Mutating a minibinder against a YCII-related domain-containing protein

The target was a YCII-related domain-containing protein from Bacillales.

Target sequence: MEQLEFLAIGKAKRENWLATMTPEEKAIMGKHLEYVRQMYAEGKVVLSGPCLDGAYGIIIYKAESAEDAQKFFENDPAVQTGVMDVELHPFKVGVMEGR

Starting binder sequence: SRDELRRHIRRMRTAAREIAKEVAEENGLDLDVADADFDLWLYAVLQHIEKGPKYSDDIILNEAEVILLFVLEGIGFSNKLSNEILKRLRKAMQ

The predicted pose of the binder on its target:
């Protein structure tokens, strides 16, 4: 049974976020990293990372269903706190190194 | 001056990589602390200086530190160790 793939994308709510990130926001992003790494260790993440220019960050989830993907997405501290503008989309990896 | 800031940023790049290697070694981590990752950091920071608004040096340095956390976390450092590396870097740059 092949798992489905979903793209989570997170964007800053303000143009100068990298320059003006608060200690609270930095702490939330730290918890976000911990969450993504745990999900990766559980086999639920294909890849993740931020644009270093602050444009956005992505996670590609693996899930057995859209309902599971939505749950994974909603459990992310960055989503729960509203620190970023976030979206979840069905996705299909077309090409990937090592595939 | 902006030239002094750029020289400061270039010194940060060298110090940051050396500190990251020390922290990885101290914690028994098998991480590839590659020169290229810190060149990427440097590129990103210098691009923000060139393209961005004329922020004060303190604001630009805060931005550089956030980008450094992204790069360190991408290498594989935990958030805790990434913040430790940043703490040591701040002391080294005083």

All structures were modelled, and all effects on binding were predicted from those models rather than measured.

The first mutant, G52H, left predicted binding about the same. Neither glycine nor histidine at this binder loop position held a steady contact with the target. Elsewhere, binder Asn62 and Val66 came to rest against target Ala19 and Leu18, respectively, while binder His48 lost touch with target Asp53. The starting design remained the parent sequence.

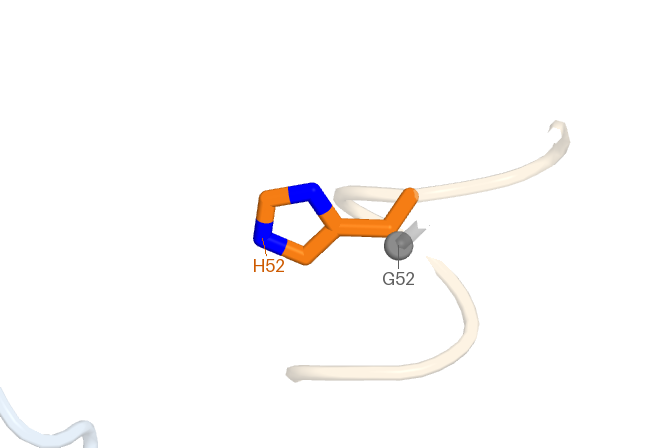
G52H, with no target residue near enough to draw; close-ups show the old side chain in gray, the new one in orange and target residues in blue. Each close-up shows one of several predicted models, with close polar atoms joined by dashes; the text goes by what most predictions agree on, which may be fewer bonds.

With G52H/E63A, predicted binding was stronger. Since G52H alone had made little difference, the gain pointed to E63A, at least alongside His52. Position 63, in the binder's third helix, lay against target Leu18 and Ala19 as either glutamate or alanine. A small methyl group probably suited this nonpolar patch better than a carboxylate, which is costly to shield from water. The double mutant became the parent sequence.

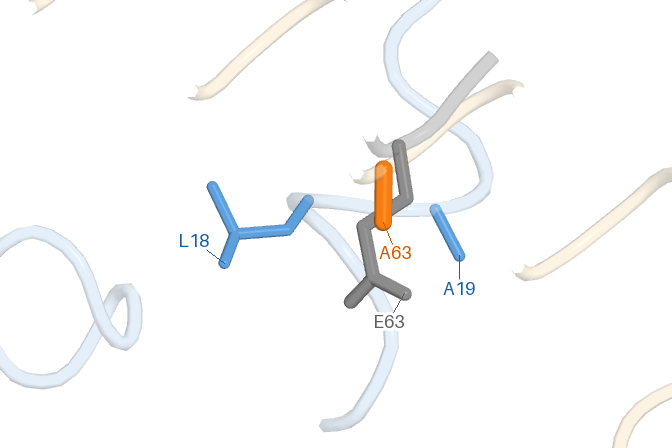
E63A beside target Leu18 and Ala19.

Y55D made predicted binding much stronger. The tyrosine in this binder loop had leaned on target Ala19, whereas aspartate formed a hydrogen bond to target Asn16. Binder Asn62 also gained a hydrogen bond to the backbone of target Met21, although binder Ala63 lost contact with target Leu18. Trading a bulky ring for a short hydrogen-bond acceptor may have let the binder settle more comfortably against the target. The mutation was carried forward.

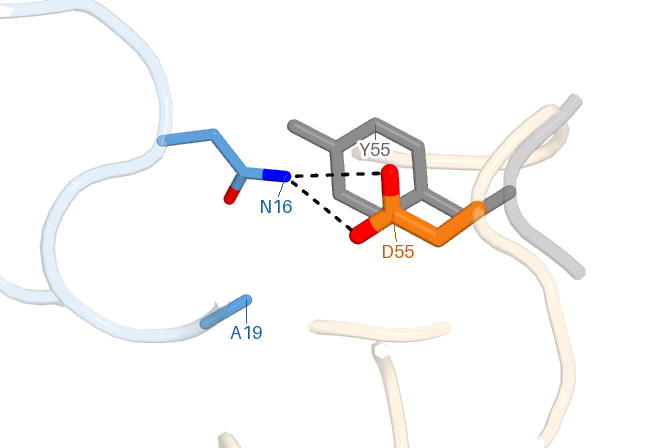
Y55D with target Asn16 and Ala19.

Predicted binding was weaker for H52N/D55N. In the parent sequence, both of these binder loop residues now made hydrogen bonds to target Asn16. Asn55 kept its bond, but Asn52 only grazed that residue, and renewed contact between binder Ala63 and target Leu18 did not compensate. The cost could have come from the shorter reach at 52, the missing charge at 55 or both. Neither mutation was kept.

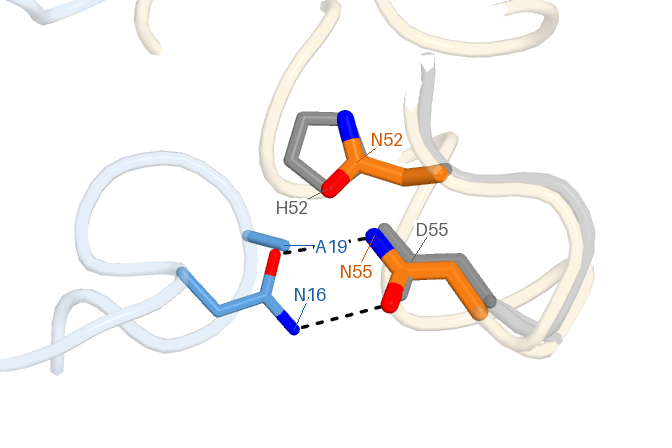
H52N/D55N near target Asn16 and Ala19.

K51R/F77E gave weaker predicted binding and was set aside. In the binder's second helix, Lys51 had hardly reached target Asp53, and arginine formed a salt bridge with it. In a binder loop, however, Glu77 lost the backbone hydrogen bond that Phe77 had made to target Arg37, and binder Asn79 came away from target Gly30. Those losses may have outweighed the salt bridge, though neither mutation was tested alone.

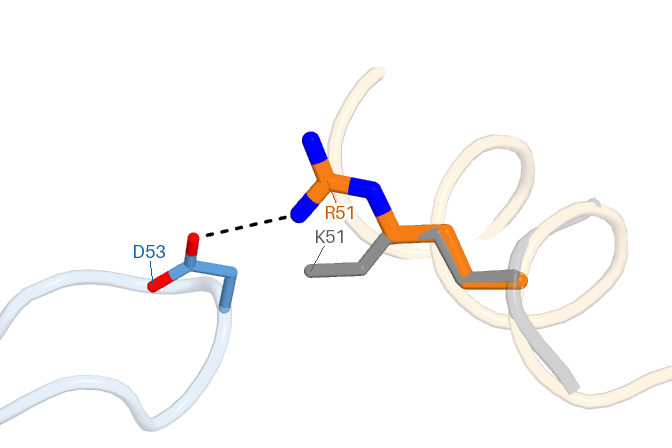
K51R and target Asp53.

E65K, in the binder's third helix, weakened predicted binding. Glutamate had been at the edge of contact with target Lys26, while lysine had no steady partner, and binder Asn62 lost its hydrogen bond to the backbone of target Met21. Reversing the charge probably turned a mild attraction to Lys26 into repulsion, since charges can act without close contact. Glu65 stayed.

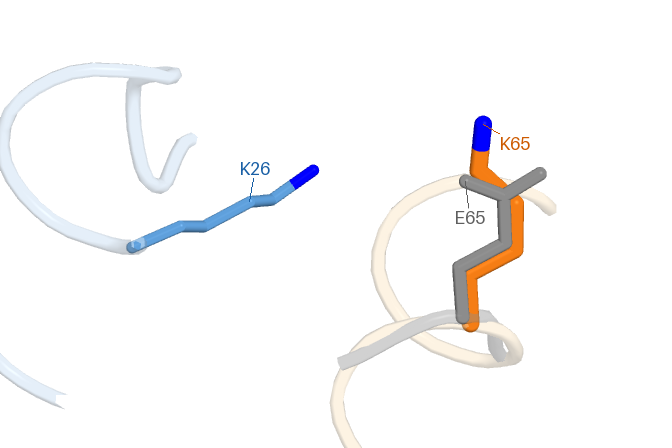
E65K alongside target Lys26.

For A63V/N79L, predicted binding was much weaker. Val63 touched target Leu18 as well as Ala19, but its binder neighbour Asn62 stopped resting on Ala19 and lost its hydrogen bonds to the target backbone at Ala19 and Met21. In the binder's fourth helix, Leu79 only brushed target Gly30, against which asparagine had packed. The branched valine may have wedged the third helix away from the target, but its effect could not be separated from the leucine's. Both were dropped.

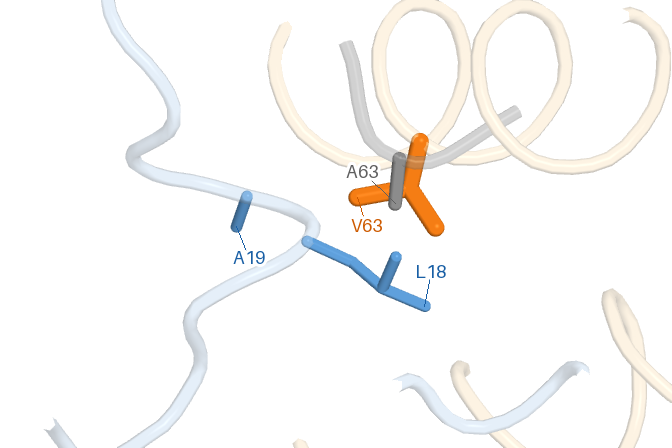
A63V with target Leu18 and Ala19.

L40F/A63R led to much weaker predicted binding. The binder could not be placed reliably on the target, so there were no new contacts to interpret. In the parent sequence, Leu40 of the second helix had rested on target Leu52, and Ala63 on target Ala19. A long, charged arginine seemed a poor match for the space alanine had occupied, though the larger phenylalanine could also have interfered. The parent sequence was unchanged.

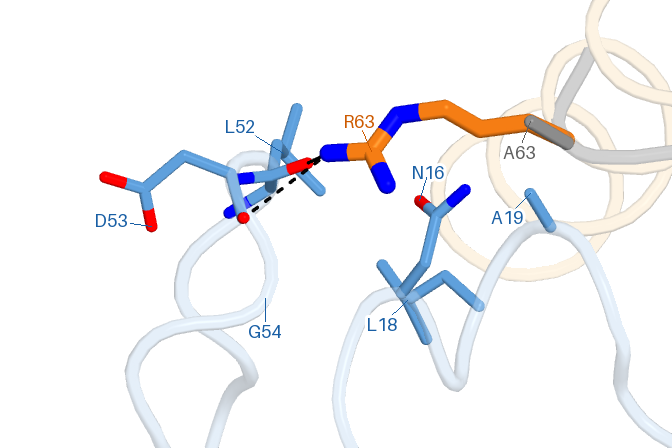
A63R among target Asn16, Leu18, Ala19, Leu52, Asp53 and Gly54.

E73S made little difference to predicted binding. Glu73, in the binder's third helix, had lain against target Leu33 and bonded through its backbone to target Arg37. Serine kept the backbone bond and added a side-chain hydrogen bond to Arg37, but gave up Leu33. Binder Phe70 exchanged contact with target Leu18 for Leu33, binder Asn79 reached target Glu34, and binder Ala44 left target Leu52. The gains and losses apparently cancelled, and Glu73 was retained.

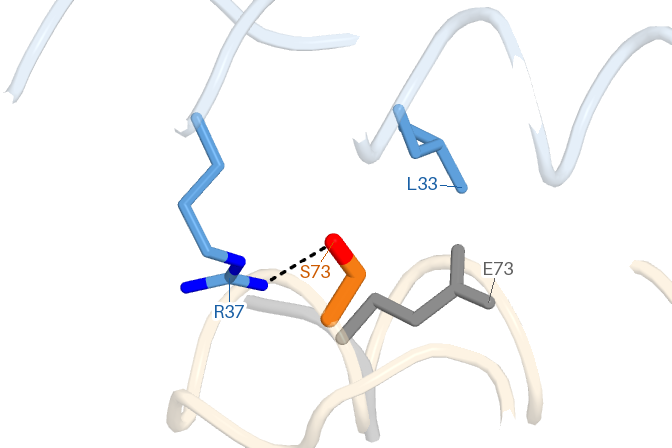
E73S next to target Leu33 and Arg37.

I59Q strengthened predicted binding. Both isoleucine and glutamine sat against target Ala19, and the new contacts appeared about a turn further along the binder's third helix. Asn62 gained a hydrogen bond to the backbone of target Leu18, while Ala63 packed against Leu18 and bonded to it backbone to backbone. Glutamine, which lacks isoleucine's branch near the main chain, may have allowed a closer approach. I59Q joined the parent sequence.

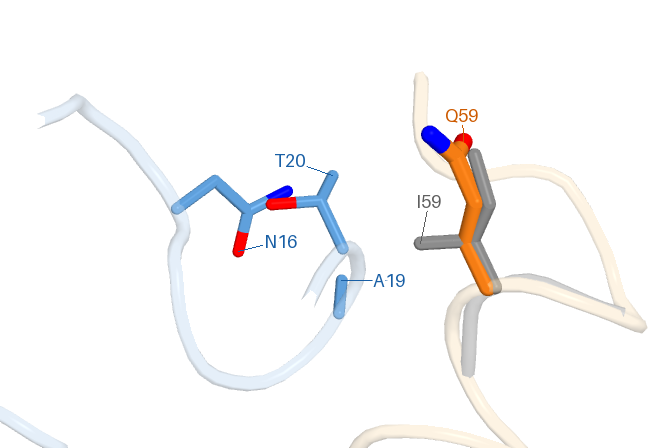
I59Q with target Asn16, Ala19 and Thr20.

Predicted binding was essentially unchanged by F77P. This binder loop residue bonded to target Arg37 through its backbone, and proline preserved that hydrogen bond, suggesting that the aromatic ring was dispensable. Binder Arg90 also came near the similarly charged target Lys26, with no evident net cost. The proline was not adopted.

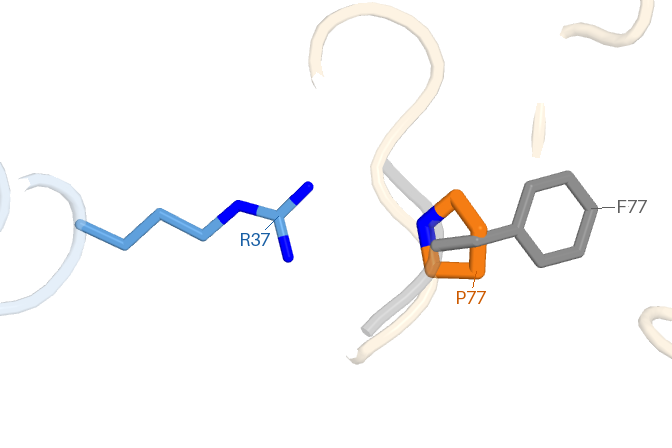
F77P beside target Arg37.

G76Q, in the same binder loop, left predicted binding where it was. Glycine and glutamine each made only glancing contact with target Arg37, so the added side chain seemed to find neither a partner nor an obstacle. The parent sequence kept Gly76.

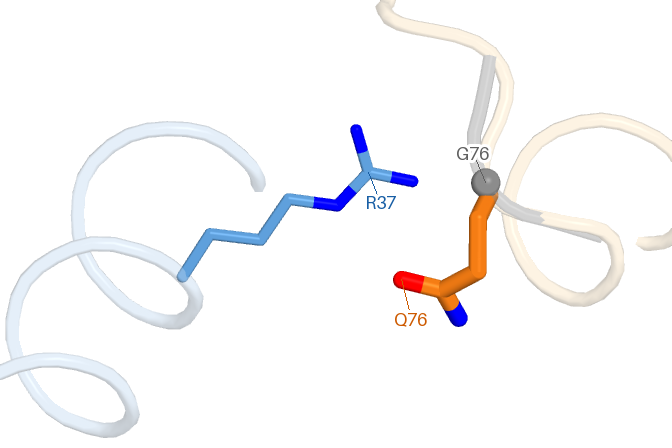
G76Q near target Arg37.

With A63G, predicted binding became weaker. Glycine scarcely touched target Leu18 and Ala19, where alanine had fitted closely, and the hydrogen bonds from binder positions 62 and 63 to the Leu18 backbone disappeared. Alanine's methyl group probably both filled a small space and steadied the helix, which the more flexible glycine does poorly. Ala63 was retained.

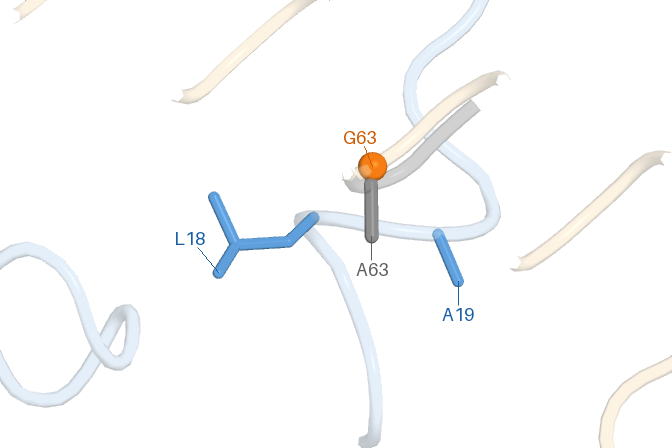
A63G alongside target Leu18 and Ala19.

The F77Y mutant had about the same predicted binding as the parent sequence. Tyrosine maintained the backbone hydrogen bond to target Arg37, and binder Glu73 gained a salt bridge to that arginine. Such bridges often add little when water competes for the charges, which may have been the case here. The mutation was not carried forward.

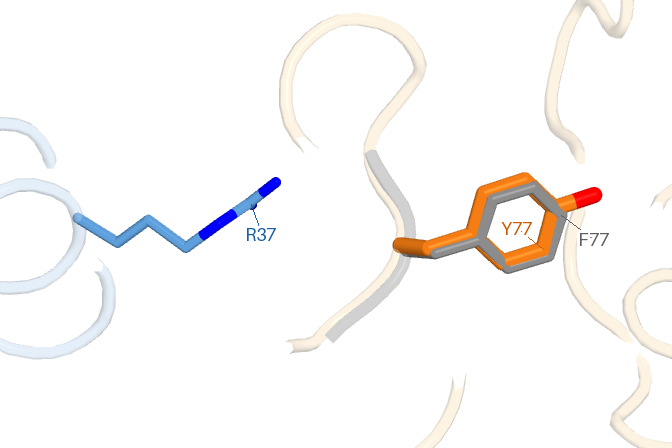
F77Y and target Arg37.

N62W resulted in weaker predicted binding. From the binder's third helix, asparagine had made hydrogen bonds to target Lys26 and to the target backbone at Leu18, Ala19 and Met21. Tryptophan lay against Ala19 and Lys26 but kept only the bond to Met21. Binder Ala63 also lost its backbone bond to target Leu18, and binder Arg90 approached the like charge of target Lys26. The large ring apparently could not replace a compact amide that both donates and accepts hydrogen bonds, and Asn62 stayed.

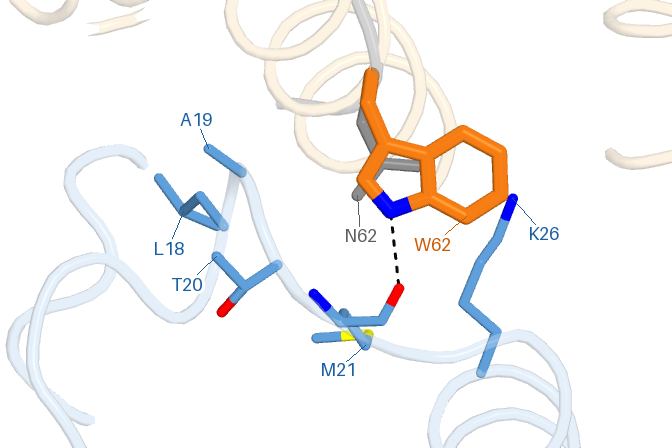
N62W among target Leu18, Ala19, Thr20, Met21 and Lys26.

V66S/N79T made predicted binding much weaker. Val66, in the binder's third helix, had nestled against target Leu18 and Met21, whereas serine only skimmed them and Lys26. Binder Thr79 had just faint contact with target Gly30, Leu33, Glu34 and Arg37, in place of asparagine's packing against Gly30. Binder Asn62 and Ala63 also lost their hydrogen bonds to the target's Leu18 backbone. Removing a nonpolar contact was a plausible cause, but the change at 79 may have contributed. Neither mutation was kept.

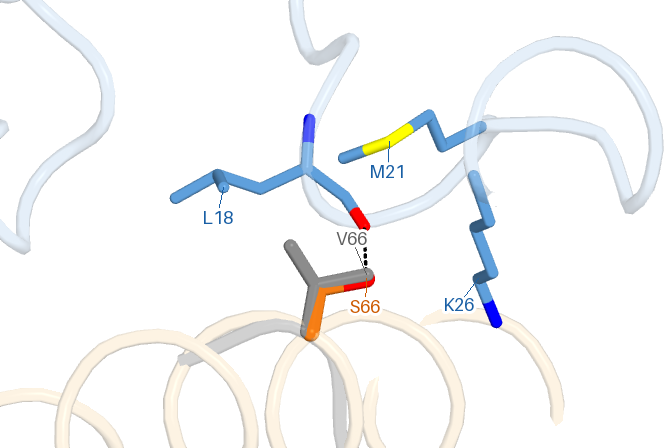
V66S with target Leu18, Met21 and Lys26.

K51N had no appreciable effect on predicted binding. Binder Lys51 had made only marginal contact with target Asp53, and asparagine made no lasting contact, so there was probably little to lose. The parent sequence stayed as it was.

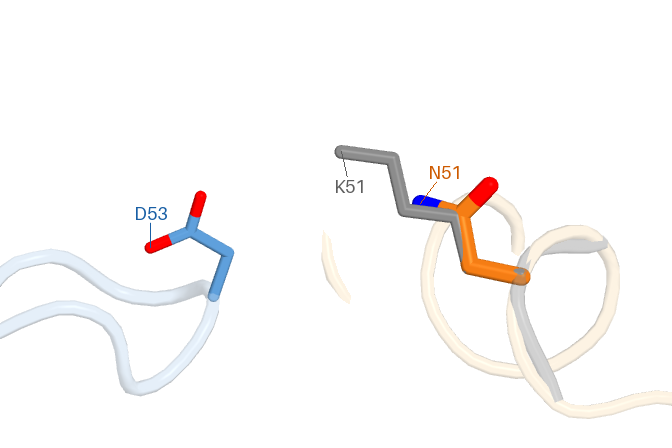
K51N near target Asp53.

The best design overall carried G52H/Y55D/I59Q/E63A. Its predicted binding was much stronger than that of the starting design, and its interface was modelled with confidence.

Final binder sequence: SRDELRRHIRRMRTAAREIAKEVAEENGLDLDVADADFDLWLYAVLQHIEKHPKDSDDQILNAAEVILLFVLEGIGFSNKLSNEILKRLRKAMQ

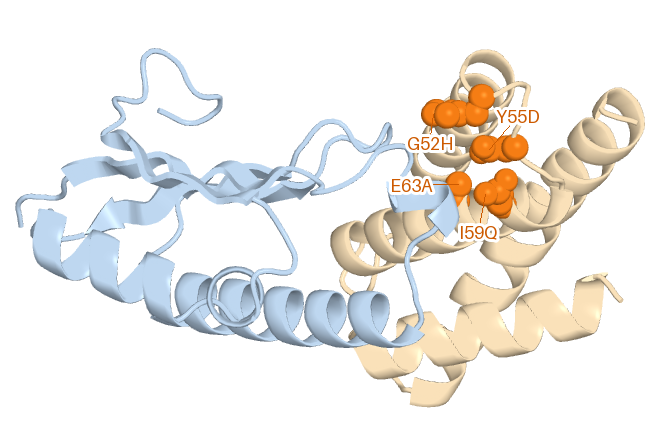
The whole final complex, with the target in pale blue, the binder in pale orange and the side chains that differ from the start as orange spheres.

The predictions favored a binder whose third helix lay close against target Leu18, Ala19 and Met21. At binder position 62, that meant asparagine, with an amide able to bond to the target backbone and to target Lys26. At 63 it meant alanine: glutamate and glycine were less favorable, and the double mutants containing valine or arginine had much weaker predicted binding. Glutamine was preferred to isoleucine at 59. In the preceding binder loop, the favored pair was His52 and Asp55, polar side chains that both reached target Asn16.

Nonpolar binder residues supplied much of the remaining modelled interface. Val66 and Ile67 covered target Leu18, while Leu40, Ala44, Ile67, Phe70 and Val71 gathered around target Leu52, although none of these positions was tested alone. Further along, binder residues 73 and 77 held target Arg37 through their backbones, and serine at 73 or proline or tyrosine at 77 was tolerated. Binder Asn79 rested on target Gly30, and both double mutants that replaced it fared poorly.

The predictions argued against crowding binder positions 62 and 63, removing the methyl group at 63 or putting a positive charge at 65, near target Lys26. Less certainly, because the evidence came from paired mutations, they also disfavored a small polar residue at 66 and glutamate at 77. Mutants that added salt bridges brought no predicted gain, whereas the favored design combined snug nonpolar packing with hydrogen bonds to the target's backbone.